# Side-chain swaps in a minibinder against a DUF2004 protein

The target is a DUF2004 domain-containing protein from Dactylosporangium.

Target sequence: MLDITVEHAGRTVDVDVTPRDAEVPAGMLDDVAGCDARARQAIRADLDAVIRDYLDFDGSDNLPQAPEPFLAALHLVRIGLYPDEPAAVFDYTLGRDLTDQLVAVTFDGHGTVTGVAVES

Starting binder: RGERLERFLREVYLRRRAAGRPPLSPEAVAYLLEGRPFHSYDEVAAIPELTPEELELARRYFRRAA

Predicted structure:
């Protein structure tokens, strides 16, 4: 929903629900911090591949991203909710001023991570 | 490599279907697909059949051109 936001880690995070009028699954918005922790754990578990995919897409002359600085720079900017599947996607950025790329973490309706991908 | 484009198009499709509205025209979809790998927000906003709500959704996926 374009008028929905949540506060997380000192930042405003947009929440978009698709379809717009669908009932939001209980628990997903109630535990954003828990889902964020699981998403970051999943990113860390596959971090070499995430950084590789990011560098392949960006083409930037920026310095290579070391694992800990990369993780420290990632921040949640959007939650996409798909109540009818059900699923949720947490989108992370290094900074929308710097890159269009997202690290997208997908959850099922129980809050279990089902995928991590770099989206360009 | 249009994964963000695919999420945007899927979300528009699902929202229009739920609202009983027709999907984006084949011409609008083709315009976006032919412009890969990147569309700026300004290119997406040029599609006249997108509603203001759909344009705001697009801002999640596409940056304005510098």
């Amino acid at each position: 929903m374009l008028d929905i936001t949540v506060e997380h880690a000192g930042r405003t995070v947009d929440v978009d629900v698709t379809p717009r009028d669908a009932e939001v699954p209980a628990g997903m918005l109630d535990d954003v911090a828990g889902c964020d922790a699981r998403a970051r754990q999943a990113i860390r578990a596959d971090l070499d591949a995430v950084i590789r995919d990011y560098l392949d897409f960006d083409g930037s002359d920026n310095l290579p991203q070391a694992p800990e600085p990369f993780l420290a720079a990632l921040h949640l900017v959007r939650i996409g909710l798909y109540p009818d599947e059900p699923a949720a996607v947490f989108d992370y950025t290094l900074g929308r001023d710097l890159t269009d790329q997202l690290v997208a973490v997908t959850f099922d309706g129980h809050g279990t991570v089902t995928g991590v991908a770099v989206e360009s | 490599r249009g994964e963000r484009l695919e999420r945007f198009l899927r979300e528009v499709y699902l929202r229009r279907r739920a609202a009983g509205r027709p999907p984006l025209s084949p011409e609008a979809v083709a315009y976006l697909l032919e412009g890969r790998p990147f569309h700026s927000y300004d290119e997406v906003a040029a599609i006249p059949e997108l509603t203001p709500e759909e344009l705001e959704l697009a801002r999640r996926y596409f940056r304005r051109a510098a």

All structures and outcomes here are unverified predictions from a structural model.

## Trial 1: L33F, H39F, Y61R

Q: What do L33F, H39F and Y61R do to the predicted affinity of the template, the best binder so far?

A: They leave it about the same, so the starting design remains the template. Binder positions 33 and 39 make no steady contact before or after. In helix 4, Y61R trades a hydrogen bond to target R78 for a salt bridge with target D16. The new arginine also lies against the like-charged R78, which may cancel the gain.

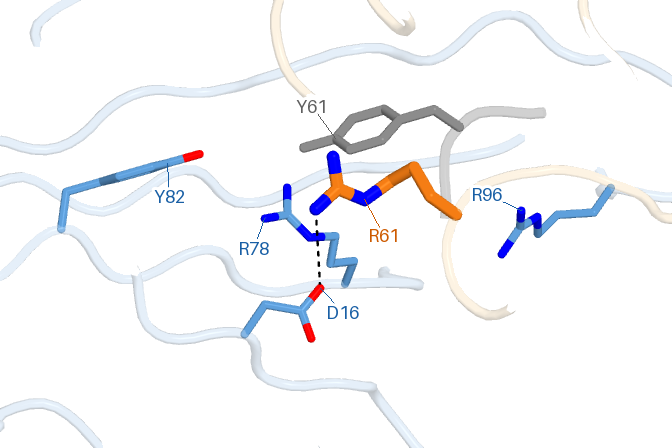
Y61R beside target D16, R78, Y82 and R96, with the old side chain gray, the new one orange and target residues blue. Only one of the repeated predictions is pictured each time, with dashes for its possible hydrogen bonds; only those that persist from model to model count as bonds in the text.

## Trial 2: E3Q, R4Q, E53R

Q: Do E3Q, R4Q and E53R make a better or a worse binder?

A: A far worse one, the model predicts, with no reliable placement. Binder E3 only grazes the target, but R4 in helix 1 rests on target D100, L102, E119 and S120. Binder E53 in helix 4 forms a salt bridge with target R20, which an arginine would probably repel.

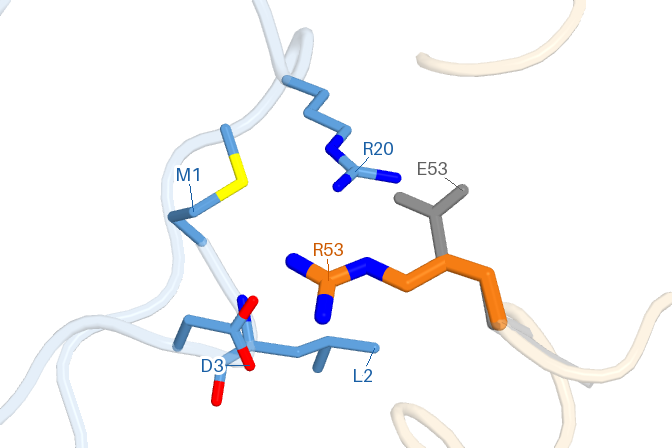
E53R, laid onto the template's pose, near target L2, D3 and R20.

## Trial 3: R7K, E53S, R60K

Q: Is the R7K, E53S, R60K variant a stronger binder?

A: No, it is predicted to be far weaker, and its position is uncertain. In the template, R7 pairs with target D91 and E119, and R60 with target D14 and D16. Lysine keeps the charge but lacks arginine's broad hydrogen-bonding tip, while serine cannot form a salt bridge with target R20. Any of these could matter.

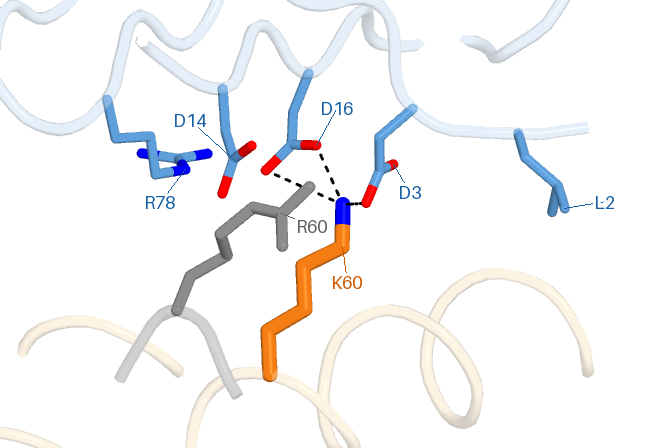
R60K near target D14, D16 and R78.

## Trial 4: E56Q, R60M, R63F

Q: How do E56Q, R60M and R63F affect affinity?

A: Predicted affinity falls sharply, and no convincing complex emerges. The template's E56 touches target L2, and its R63, in the tail after helix 4, touches target R96. Methionine cannot reproduce R60's salt bridges, a plausible but unisolated cause.

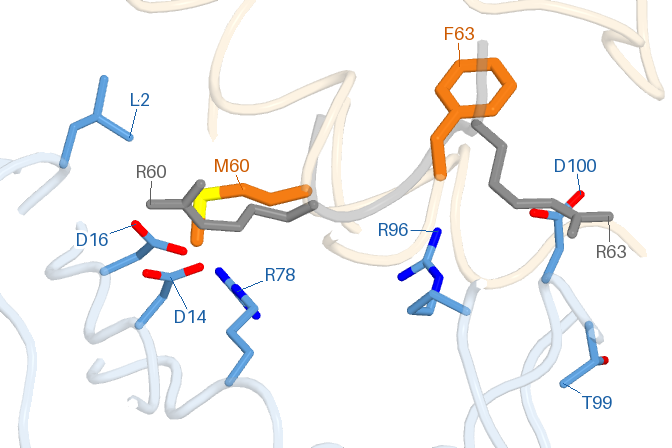
R60M and R63F, laid onto the template's pose, near target D14, D16, R96 and D100.

## Trial 5: E11D, S40R, Y61M

Q: Is the binder better or worse with E11D, S40R and Y61M?

A: Better, by prediction, and it becomes the template. In helix 1, the shorter D11 keeps its hydrogen bond to target Y82 but loses the salt bridge with target R78. M61 still lies against R78, without tyrosine's hydrogen bond. Loop position 40, previously out of contact, now pairs with target D100, and binder R4 gains salt bridges with target D91 and E119. These new pairings may outweigh the losses, though no swap is tested alone.

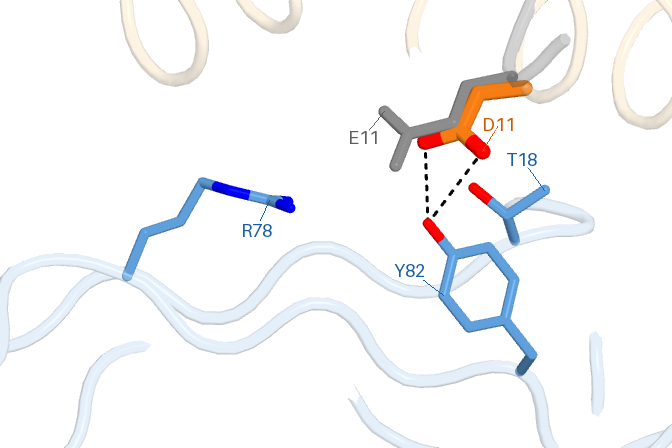
E11D beside target T18, R78 and Y82.

## Trial 6: L14F, E53M, L57M

Q: Do L14F, E53M and L57M strengthen binding?

A: No, predicted binding is much weaker, and the binder sits differently. Binder position 14 loses its contact with target T18. Positions 53 and 57 leave target R20 and D16, and both methionines settle against target V89. The added hydrophobic surface may favor this other placement.

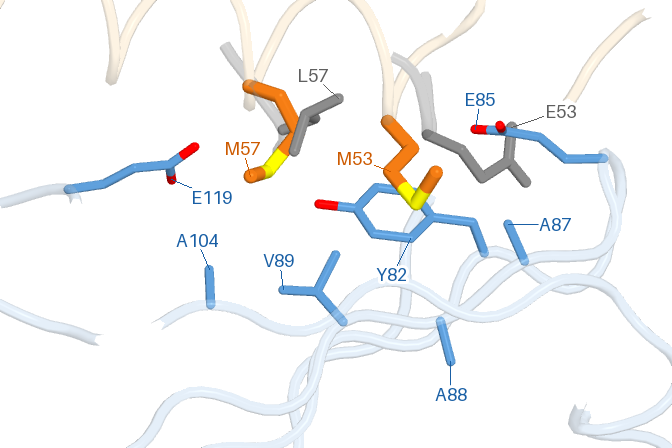
E53M and L57M near target Y82, E85 and V89, with the old binder laid onto the new pose.

## Trial 7: R15E, L57A, R63K

Q: What happens to affinity with R15E, L57A and R63K?

A: It is predicted to drop steeply, with no dependable pose. The template's R15 hydrogen-bonds to target T18 and the backbone of V17, a donor role glutamate cannot fill. Alanine shortens the side chain resting on target D16. Lysine may not reproduce R63's hold on the target loop from R96 to D100.

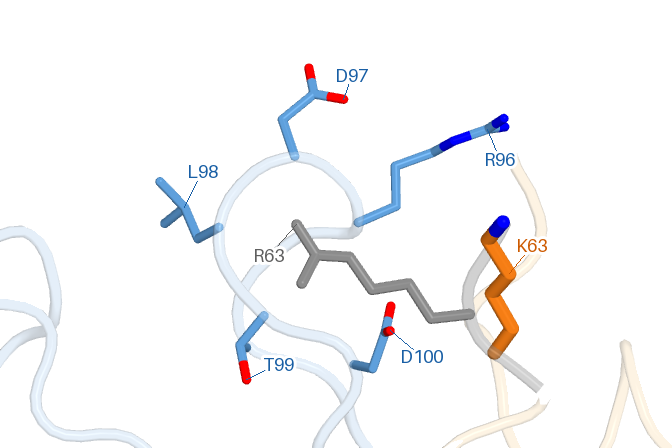
R63K beside target R96, D97, T99 and D100.

## Trial 8: E3V, R10Y, R63N

Q: Do E3V, R10Y and R63N improve or worsen the binder?

A: They improve it in the model, and all three enter the template. V3 makes no steady contact, but removes a negative charge near target E119. In helix 1, Y10 replaces a salt bridge to target E85 with a hydrogen bond and leans on target Y82. N63 gives up a salt bridge with target D100 but hydrogen-bonds to target T93 and the backbone of G95, T99 and Q101. Its compact amide seems to suit that loop, though the credit cannot be divided.

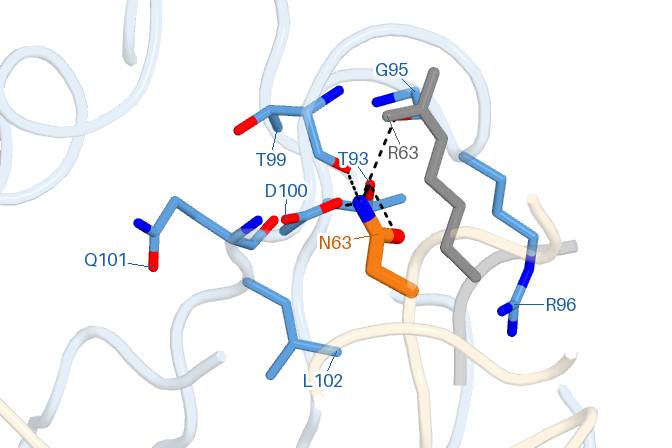
R63N among target T93, G95, R96, T99 and Q101.

## Trial 9: A28R, F38Y, E53K

Q: Does the A28R, F38Y, E53K variant bind more tightly?

A: No, it is predicted to bind far more weakly, and cannot be placed with confidence. In the template, A28 in helix 2 has no steady contact and F38 merely brushes target S120. E53K puts a positive charge where the binder meets target R20, making it the likeliest cause.

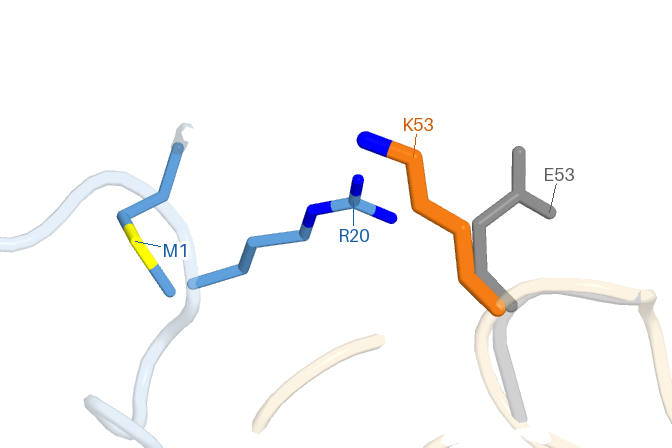
E53K, laid onto the template's pose, near target M1 and R20.

## Trial 10: A28R, E43D

Q: What do A28R and E43D do to affinity?

A: They raise predicted affinity, and both carry into the template. Neither position, in helices 2 and 3, touches the target steadily before or after. Binder R1 gains hydrogen bonds to target Q101 and S120 while N63 loses some to the target's backbone, but the contacts do not explain the improvement. A28R alone is therefore unlikely to account for trial 9.

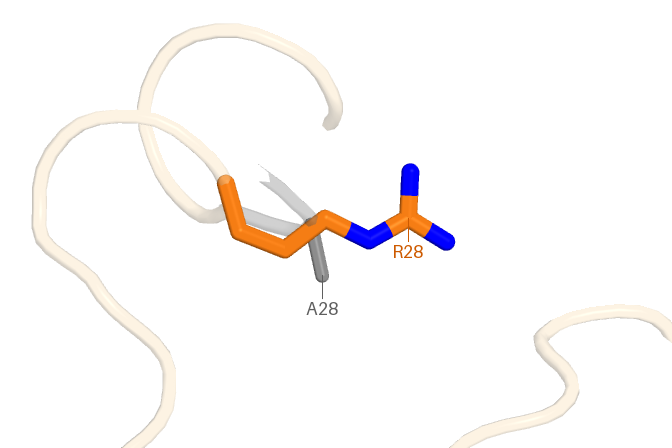
A28R, with no target residue close enough to be drawn.

## Trial 11: G2K, R4Y, R60K

Q: Do G2K, R4Y and R60K give a better or a worse binder?

A: A much worse one is predicted, with no settled pose. The template's G2 makes backbone hydrogen bonds with target V118 and S120, where a side chain might not fit. Tyrosine cannot keep R4's salt bridges with target D91 and E119. Lysine may be a poorer partner than R60 for target D3 and D16.

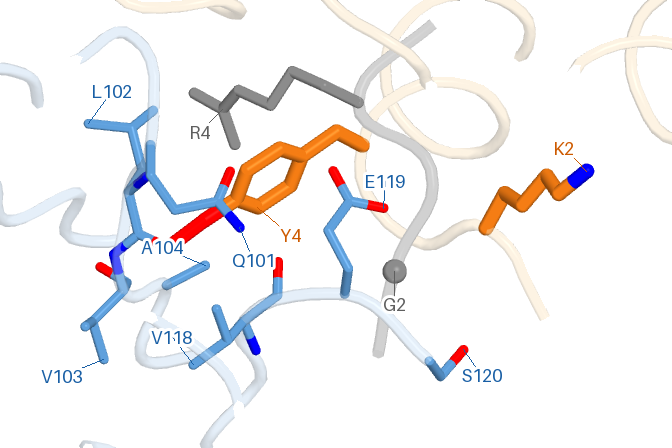
R4Y and G2K near target L102, V118, E119 and S120.

## Trial 12: R60F, A65S

Q: Is the R60F, A65S variant stronger?

A: No, it is far weaker in the model. F60 still touches target D14 but loses the salt bridges with D3 and D16, which suggests that this acidic patch needs more than bulk. In the binder's tail, position 65 also loses its backbone hydrogen bond with target R96 and its contact with T99.

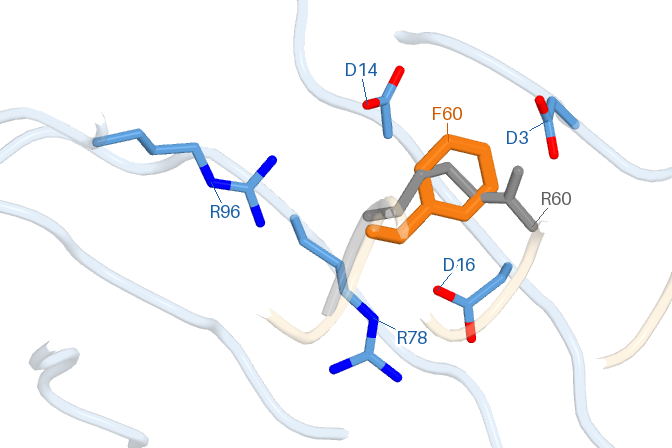
R60F beside target D3, D14 and D16.

## Trial 13: R1H, R59D, N63E

Q: How does affinity respond to R1H, R59D and N63E?

A: The model predicts a large fall. H1 still touches target F57 but loses the hydrogen bonds to Q101 and S120. Binder position 59 only skims target R96 either way. E63 gains a salt bridge with R96 but loses the bonds to target T93 and the loop backbone, perhaps because glutamate cannot donate hydrogen bonds as asparagine does.

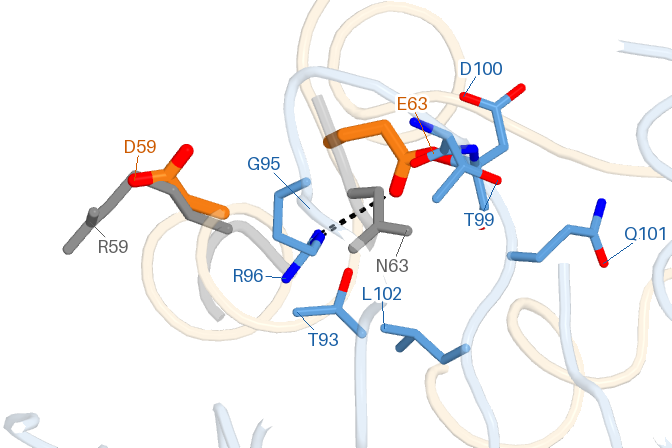
N63E and R59D near target T93, R96, D100 and Q101.

## Trial 14: R1K, R4A, Y10I

Q: Is the binder better or worse for R1K, R4A and Y10I?

A: Far worse, by prediction, and its placement is unreliable. Alanine removes the side chain that pairs with target D91 and E119, and isoleucine cannot hydrogen-bond to target E85. Lysine may also miss R1's bonds to target Q101 and S120.

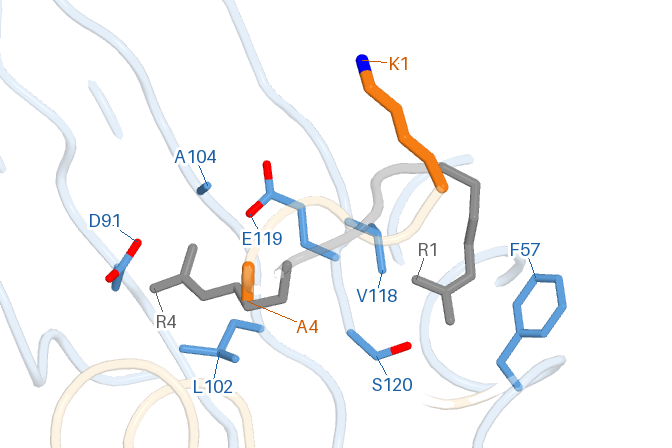
R4A and R1K, laid onto the template's pose, near target F57, D91, E119 and S120.

## Trial 15: D11E, M61R

Q: Do D11E and M61R make a stronger binder?

A: No, a far weaker one is predicted, with no trustworthy pose. The template's D11 now bonds to target T18, Y82 and R78, and a longer side chain might disturb that fit. M61R places a positive charge against R78. Yet earlier designs tolerate both E11 and R61, so the effect probably depends on the surrounding sequence.

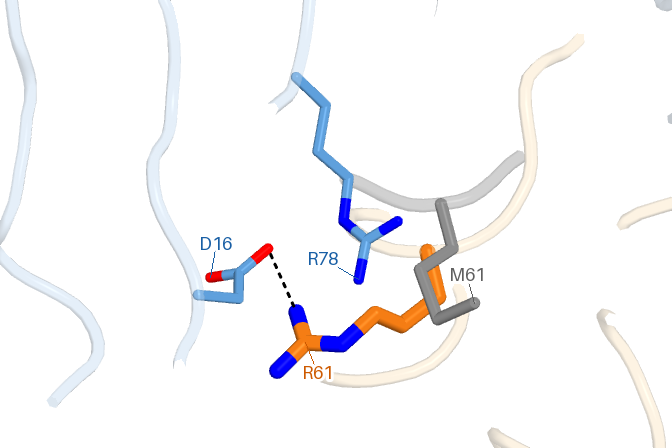
M61R near target D16 and R78.

## Trial 16: M61R, N63R

Q: What do M61R and N63R do to affinity?

A: They greatly reduce predicted affinity, leaving the pose unresolved. Binder N63's close fit to the target loop is probably lost, and both arginines would lie near target arginines, R78 and R96. The same pair is tolerated in trial 1, so repulsion alone is an incomplete explanation.

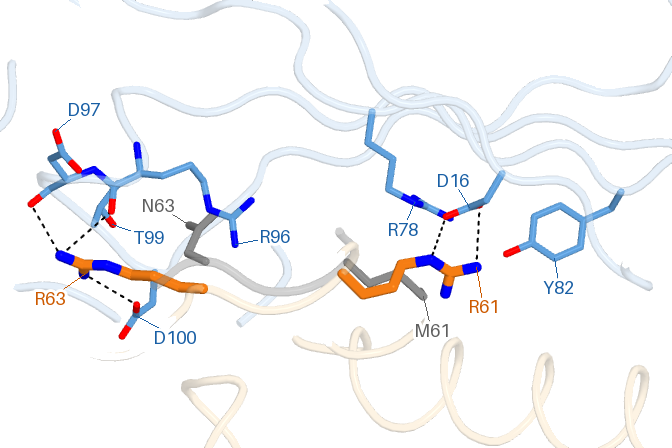
N63R and M61R near target D16, R78, R96 and D100.

## What this target wants

The best design comes from trial 10 and is predicted to bind far better than the start, with a confidently modelled interface. It carries E3V, R10Y, E11D, A28R, S40R, E43D, Y61M and R63N.

Final binder: RGVRLERFLYDVYLRRRAAGRPPLSPERVAYLLEGRPFHRYDDVAAIPELTPEELELARRMFNRAA

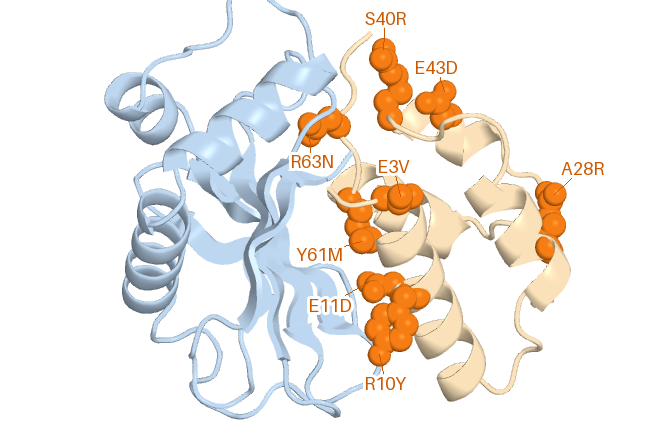
The final complex, target pale blue and binder pale orange, with side chains that differ from the start as orange spheres.

Because the swaps come in groups, each preference is an inference. The predictions favor binder arginines facing the target's acidic residues: R4 at D91 and E119, R7 at E119, R40 at D100, and R60 at D3 and D16. They also favor hydrogen-bonding side chains: binder R1 at target Q101 and S120, Y10 at E85, D11 at T18 and Y82, R15 at V17 and T18, and N63 at T93 and the nearby loop. Binder G2 lies backbone to backbone with the target's end, while L14, L57 and M61 provide nonpolar packing, and E53 faces target R20.

The predictions argue against replacing binder R4, E53 or R60, since every variant that does so fares far worse, even with lysine at 60. In the final design, they also disfavor arginine at binder position 61 and a long, charged side chain at 63.